Stepwise changes to a minibinder against a DUF86 protein

The target was a DUF86 domain-containing protein from Cellulomonadaceae.

Target sequence: MQRDRLFVTGMVDACVRIVHLTDGRDVTELERTPTEREALLWNFTVPGEAANQVSDDLRAAHPDVPWRHATSLRNRIVHGYWAIELDVLVSTARQVVPDMLERLRRAFAALDR

Starting binder sequence: SDEAAEYLRLIERSGMEDADKYDFLAMFLLQYIWRDDPEALRELRRILARGGSDEERYEAVRRLARGVIARRARRAAQ

Computed backbone of the complex, before any changes:
């Protein structure tokens, strides 16, 4: 599905940016750099918007991607970003996002078939 | 393993609402237990499908996370 390719590419790019924004930066540094902190928040919303729009077939083929929970997180950030703590986002970027990125890359490769 | 336990403690002590804690832990567990623990994955899927109050869902994933992290810590020590 060509639309699925577009949305998965967007998710991959956002995950790459999340990893980059948190590489070598701790919470204290991000607290001093509001542009980078806001970029981190924004990039956490992109996978959720894309996850809501990919086909049911793609979601079923890649159940190791947290499609529903990415959408839930995006909705909470959009409606109340102040409730999400920066240390939780940084720790999630380190503990969750690298594996999700790898799985999204496999999903992208499978779309070429 | 130590990083996973620290992540769980971070979520538990956070000031977030139970719905948010649930979503973060569900995402974490889906990544953390995929392929390596099919029984735990089946339990996670039951929790995700069951519904319930935010408190009930959070407690369910919290309990599962605690169990999986402890099991992996024992295996790593062997």
């Amino acid at each position: 599905m060509q639309r699925d390719r577009l949305f998965v590419t967007g998710m991959v790019d956002a995950c790459v940016r999340i990893v980059h924004l948190t590489d070598g930066r701790d919470v204290t540094e991000l607290e001093r750099t509001p542009t980078e902190r806001e970029a981190l928040l924004w990039n956490f919303t992109v996978p959720g918007e894309a996850a809501n729009q990919v086909s049911d077939d793609l979601r079923a083929a890649h159940p190791d991607v947290p499609w529903r929970h990415a959408t839930s997180l995006r909705n909470r950030i959009v409606h109340g970003y102040w409730a999400i703590e920066l240390d939780v986002l940084v720790s999630t970027a380190r503990q969750v996002v690298p594996d999700m990125l790898e799985r999204l890359r496999r999903a992208f490769a499978a779309l070429d078939r | 393993s130590d990083e996973a336990a620290e992540y769980l403690r971070l979520i538990e002590r956070s000031g977030m609402e139970d719905a948010d804690k649930y979503d973060f832990l569900a995402m974490f567990l889906l990544q953390y237990i995929w392929r390596d623990d099919p029984e735990a994955l089946r339990e996670l899927r039951r929790i995700l499908a069951r519904g319930g109050s935010d408190e009930e869902r959070y407690e369910a994933v919290r309990r599962l996370a605690r169990g999986v992290i402890a099991r992996r810590a024992r295996r790593a020590a062997q």

All structures and binding outcomes here were predicted by computer rather than measured.

The first step swapped Q31->D in the binder's second helix, and of the two designs, the original was the better predicted binder. Glutamine had rested against the target's M100 and R103 and hydrogen-bonded to its D64 backbone. The shorter aspartate formed a salt bridge with R103 but lost those other contacts and sat near the target's negative D99. Lost reach and charge repulsion probably outweighed the bridge. The starting design remained the current lead.

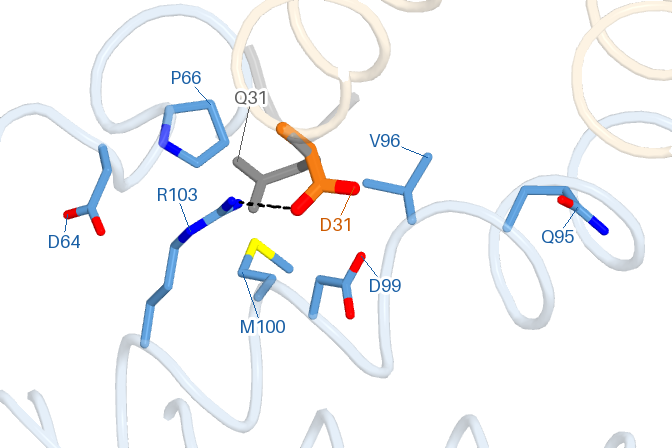
Q31->D near target D64, D99, M100 and R103, with the old side chain gray, the new one orange and target residues blue. In every panel, a dashed line is a polar contact in that particular model; a bond that most other predictions lack is treated as absent in the text.

Y7->N, in the binder's first helix, was predicted to be strongly unfavorable. Tyrosine had lain across the target's S91, T92 and Q95, with a hydrogen bond to T92. The asparagine variant could not be placed reliably, so its contacts were unknown, but such a small side chain would be unlikely to cover the same surface.

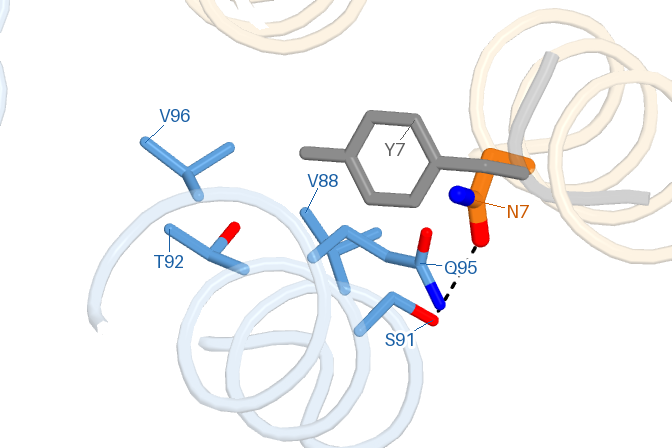
Y7->N beside target S91, T92 and Q95.

The Y22->H form was predicted to perform worse than the current lead. Tyrosine, on the second helix, had leaned on the target's H69, whereas histidine found no lasting partner. The binder also lost hydrogen bonds from D23 to target H69 and from L30 to target R103. Some new packing appeared elsewhere, apparently too little to compensate.

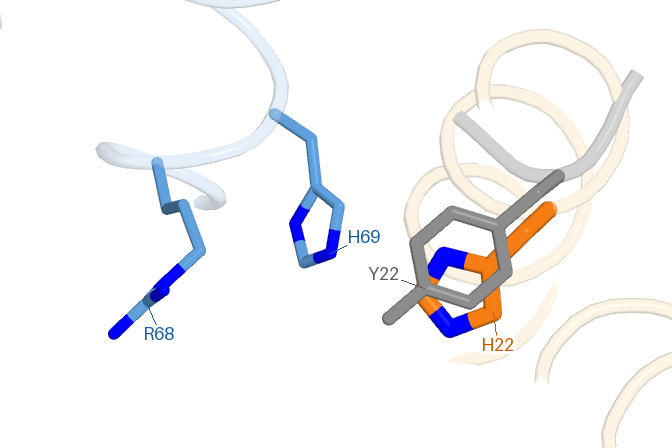
Y22->H with target R68 and H69.

Given L48->E, in the binder's third helix, the model expected improved binding. Leucine had only grazed the target's H69. Glutamate packed against that histidine, hydrogen-bonded to it and formed a salt bridge with the target's R68, while binder R45 gained a hydrogen bond to the backbone of target P63. A polar side chain seemed to suit these polar neighbors. This variant became the current lead.

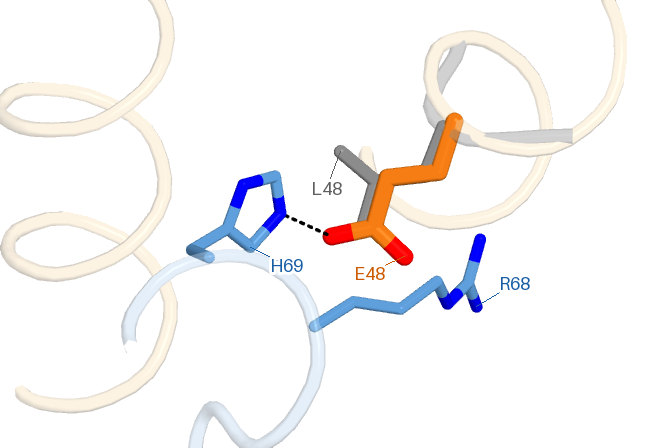
L48->E with target R68 and H69.

Predicted binding was impaired in the Y22->I/M27->F variant. On the second helix, isoleucine gave up tyrosine's contact with target H69, while phenylalanine traded methionine's contact with target L73 for the target's T92, V96 and M100. Hydrogen bonds from binder D23 and R45 also disappeared. This step alone could not divide the cost between the swaps.

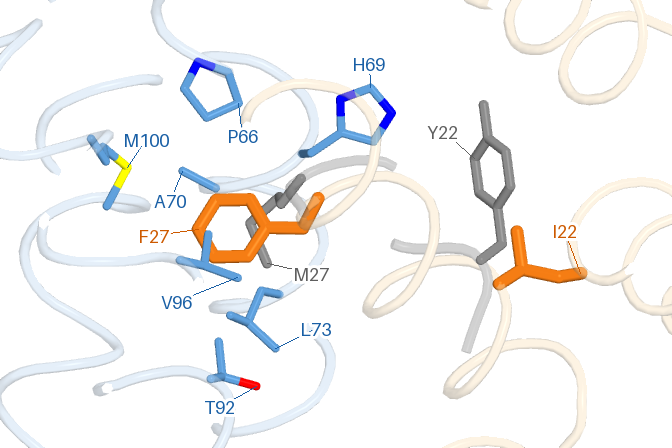
Y22->I/M27->F among target P66, H69, L73, V96 and M100.

The predicted effect of R45->V/E48->K was a large drop in target engagement. Both swaps lay in the third helix. Valine could not keep arginine's hydrogen bond to the backbone of target P63. Lysine still hydrogen-bonded to target H69, but its positive charge ruled out the salt bridge with target R68. Either swap, or both, could have caused the drop.

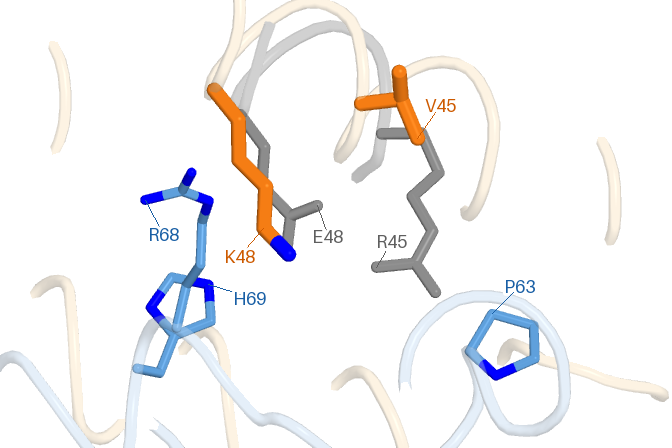
R45->V/E48->K near target P63, R68 and H69.

Between the Y7->L variant and the current lead, the lead was by far the better predicted binder. Leucine still touched the target's S91 and Q95 but lost both the packing and the hydrogen bond at T92, and binder L10, F28 and Q31 each shed a contact. Together with the asparagine result, this suggested that the site favored tyrosine's broad ring, its hydroxyl or both.

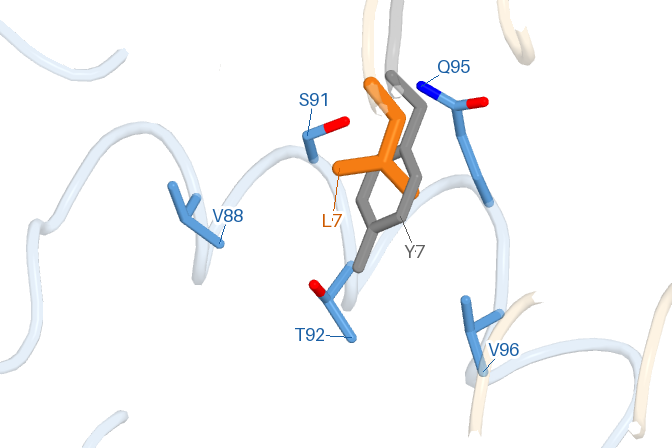
Y7->L beside target S91, T92 and Q95.

I11->L, in the first helix, had essentially no predicted effect. Both side chains rested on the target's V88, and binder A19 picked up a contact with target R76. The two isomers are similarly hydrophobic, and their different branching seemed unimportant here. The current lead kept isoleucine.

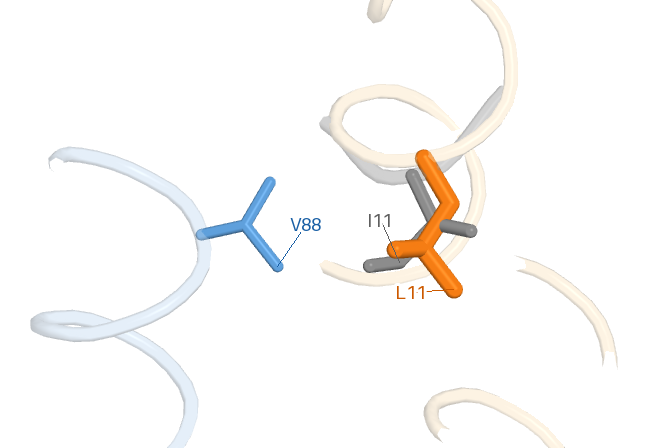
I11->L next to target V88.

The E48->N form was predicted to perform on a par with the current lead. Asparagine replaced glutamate's salt bridge to target R68 and its contacts with target H69 with a backbone hydrogen bond to R68. Binder R45 also lost its bond to target P63. The salt bridge therefore looked dispensable, with a neutral polar residue serving about as well. Glutamate stayed.

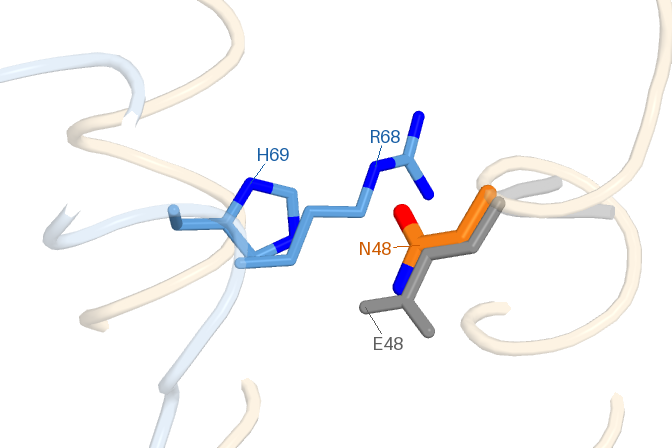
E48->N with target R68 and H69.

Given M27->F alone, the model expected greatly diminished binding. Phenylalanine kept methionine's contacts with the target's P66, H69 and L73 and added T92, V96 and M100. However, binder Y22 lost its packing and D23 its hydrogen bond at target H69, and binder D20 left target I84. The rigid ring may have displaced its neighbors. The contacts did not explain why the loss had been milder alongside Y22->I.

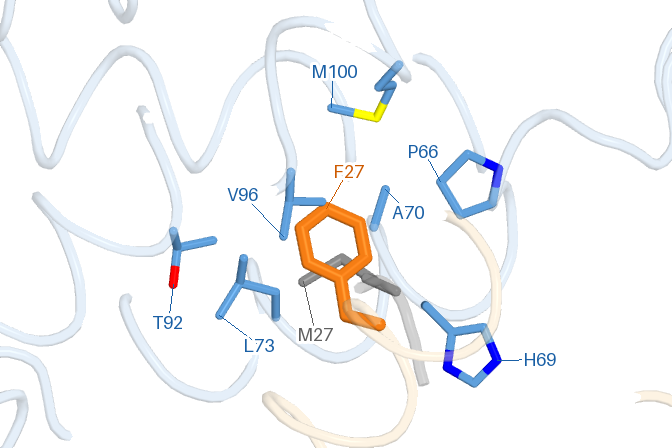
M27->F among target P66, H69, L73, T92, V96 and M100.

Modelled binding was impaired by R45->I. Isoleucine made no lasting contact where arginine had hydrogen-bonded to the backbone of target P63. Packing also vanished between binder E48 and target H69, and between binder F28 and target Q95. Because E48->N had lost the same hydrogen bond without penalty, that bond alone was unlikely to explain the result.

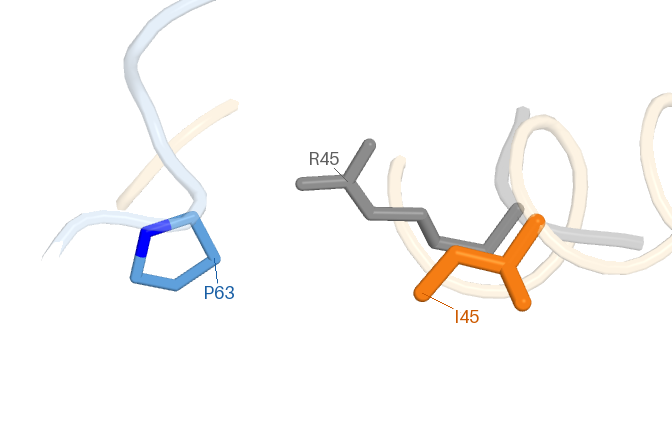
R45->I near target P63.

The computed effect of F24->M was reduced engagement relative to the current lead. From the second helix, phenylalanine had nestled among the target's L73, I84, V88, L89 and T92, a largely hydrophobic patch. Methionine reached only T92, and binder I11 lost touch with target V88. A slender, flexible chain apparently could not fill the space as the ring had.

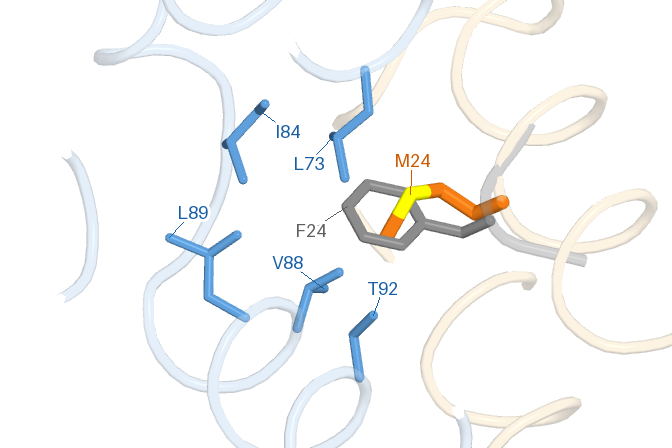
F24->M among target L73, I84, V88, L89 and T92.

Of the D23->E/Q31->L variant and the current lead, the variant was the far better predicted binder. Glutamate kept the hydrogen bond to target H69 and, being longer, also reached target S72. Leucine kept the contact with target D99 and the backbone hydrogen bond to target R103, while adding packing against the target's P66, V96, M100 and R103. Burying that mostly nonpolar surface plausibly helped, although neither swap was tested alone. Both were carried forward in the new lead.

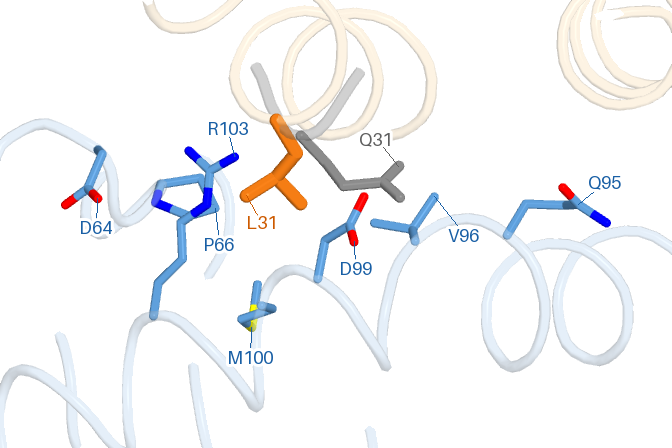
Q31->L among target P66, V96, D99, M100 and R103.

F24->A was computed to be strongly unfavorable. Alanine's methyl group held none of the ring's contacts with the target's hydrophobic patch. Binder I11 and D20 lost their packing on target V88 and I84, and new contacts from binder M16 and D20 to target W82 did not make up the difference. As with methionine, underfilling the patch was the likely cause.

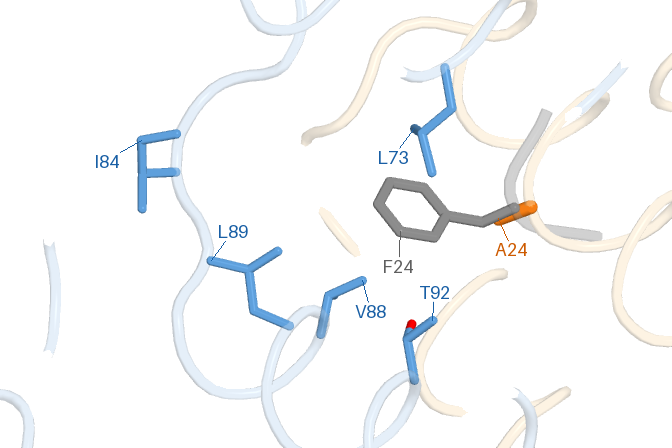
F24->A among target L73, I84, V88, L89 and T92.

The F24->L/L31->E form was expected to perform worse than the current lead. Binder L24 touched only the target's L73 and W82, leaving most of the patch. Binder E31 formed a salt bridge with target R103 but lost the target's P66 and V96. The swaps could not be separated, though each echoed an earlier setback, one removing the ring at 24 and the other putting an acid at 31.

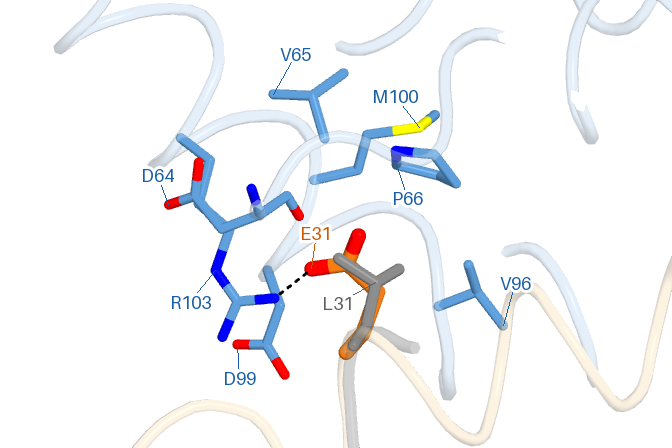
L31->E among target P66, V96, D99, M100 and R103.

Given L10->K, in the first helix, the model expected roughly unaltered binding. Lysine preserved leucine's packing on the target's D87 and V88, adding a salt bridge to D87 and a hydrogen bond to target S91. Such bonds compete with water, which may explain why they brought no clear gain. The current lead kept leucine.

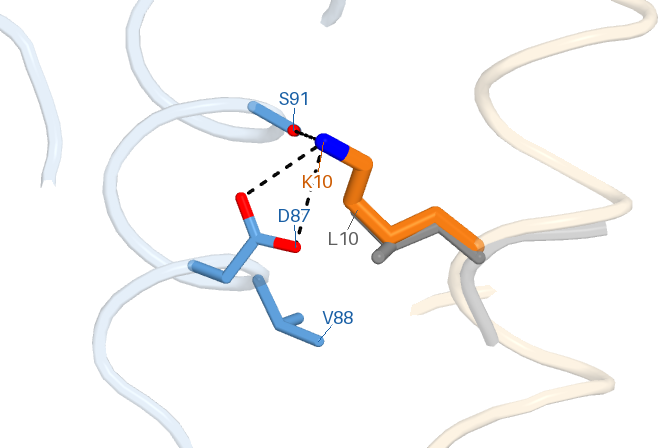
L10->K beside target D87, V88 and S91.

Predicted binding was improved in the L30->F variant. On the second helix, leucine had touched only the target's P66, whereas phenylalanine spread across its D64, V65, P66 and H69. Binder E23 exchanged its hydrogen bond to target H69 for packing on target L73 and R76, and binder Y22 also left H69. Broader coverage of the target's loop probably outweighed these losses. This variant became the current lead.

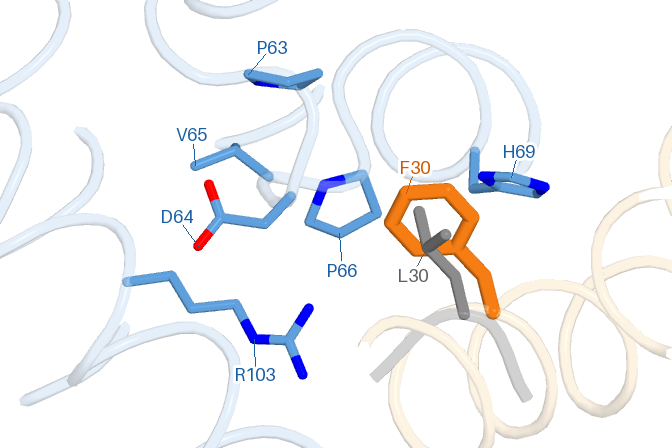
L30->F beside target D64, V65, P66 and H69.

A19->M left predicted target engagement comparable to that of the current lead. At this second-helix position, both residues touched the target's R76, and the longer chain found no additional partner. Binder E23 and M27 lost contacts with target L73 and A70, respectively. Extra bulk seemed to offer nothing, and alanine stayed.

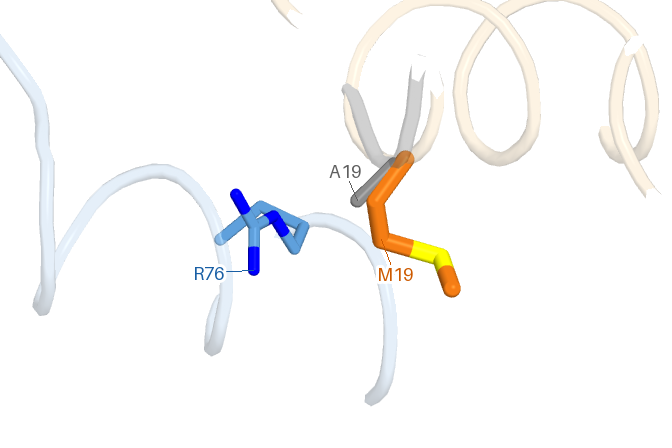
A19->M next to target R76.

The best design overall carried D23->E/L30->F/Q31->L/L48->E. It was predicted to bind far better than the starting design, with a confidently modelled interface.

Final binder sequence: SDEAAEYLRLIERSGMEDADKYEFLAMFLFLYIWRDDPEALRELRRIEARGGSDEERYEAVRRLARGVIARRARRAAQ

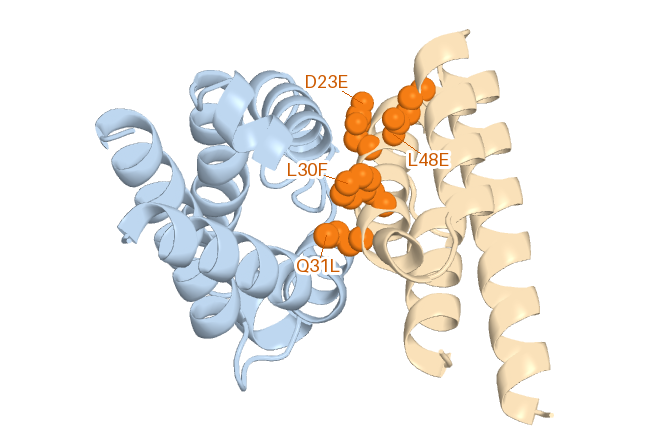
The final complex, with the target pale blue, the binder pale orange and the side chains that differ from the start as orange spheres.

The predictions favored a binder whose second helix laid well-fitted hydrophobic side chains on the target. That meant binder F24 in the patch around target L73, I84 and V88, flexible M27 beside it, and aromatic F30 over the target's loop from D64 to P66. Nonpolar L31 on the binder, facing target P66 and M100, was favored in combination with binder E23. On the flanking helices, the predictions favored Y7 against target T92, a branched hydrophobic residue at 11, arginine at 45, and glutamate or asparagine at 48 near target R68 and H69. Binder positions 10 and 19 tolerated the alternatives tried.

The predictions argued against smaller replacements for the binder's rings at 7, 22 and 24, phenylalanine at 27, a branched hydrophobic residue at 45, and an acid at 31 despite the nearby target R103. Lysine at 48 was suspect but never tested alone. Added salt bridges and extra contacts did not reliably improve predicted binding, which seemed to depend more on each side chain fitting its own part of the target.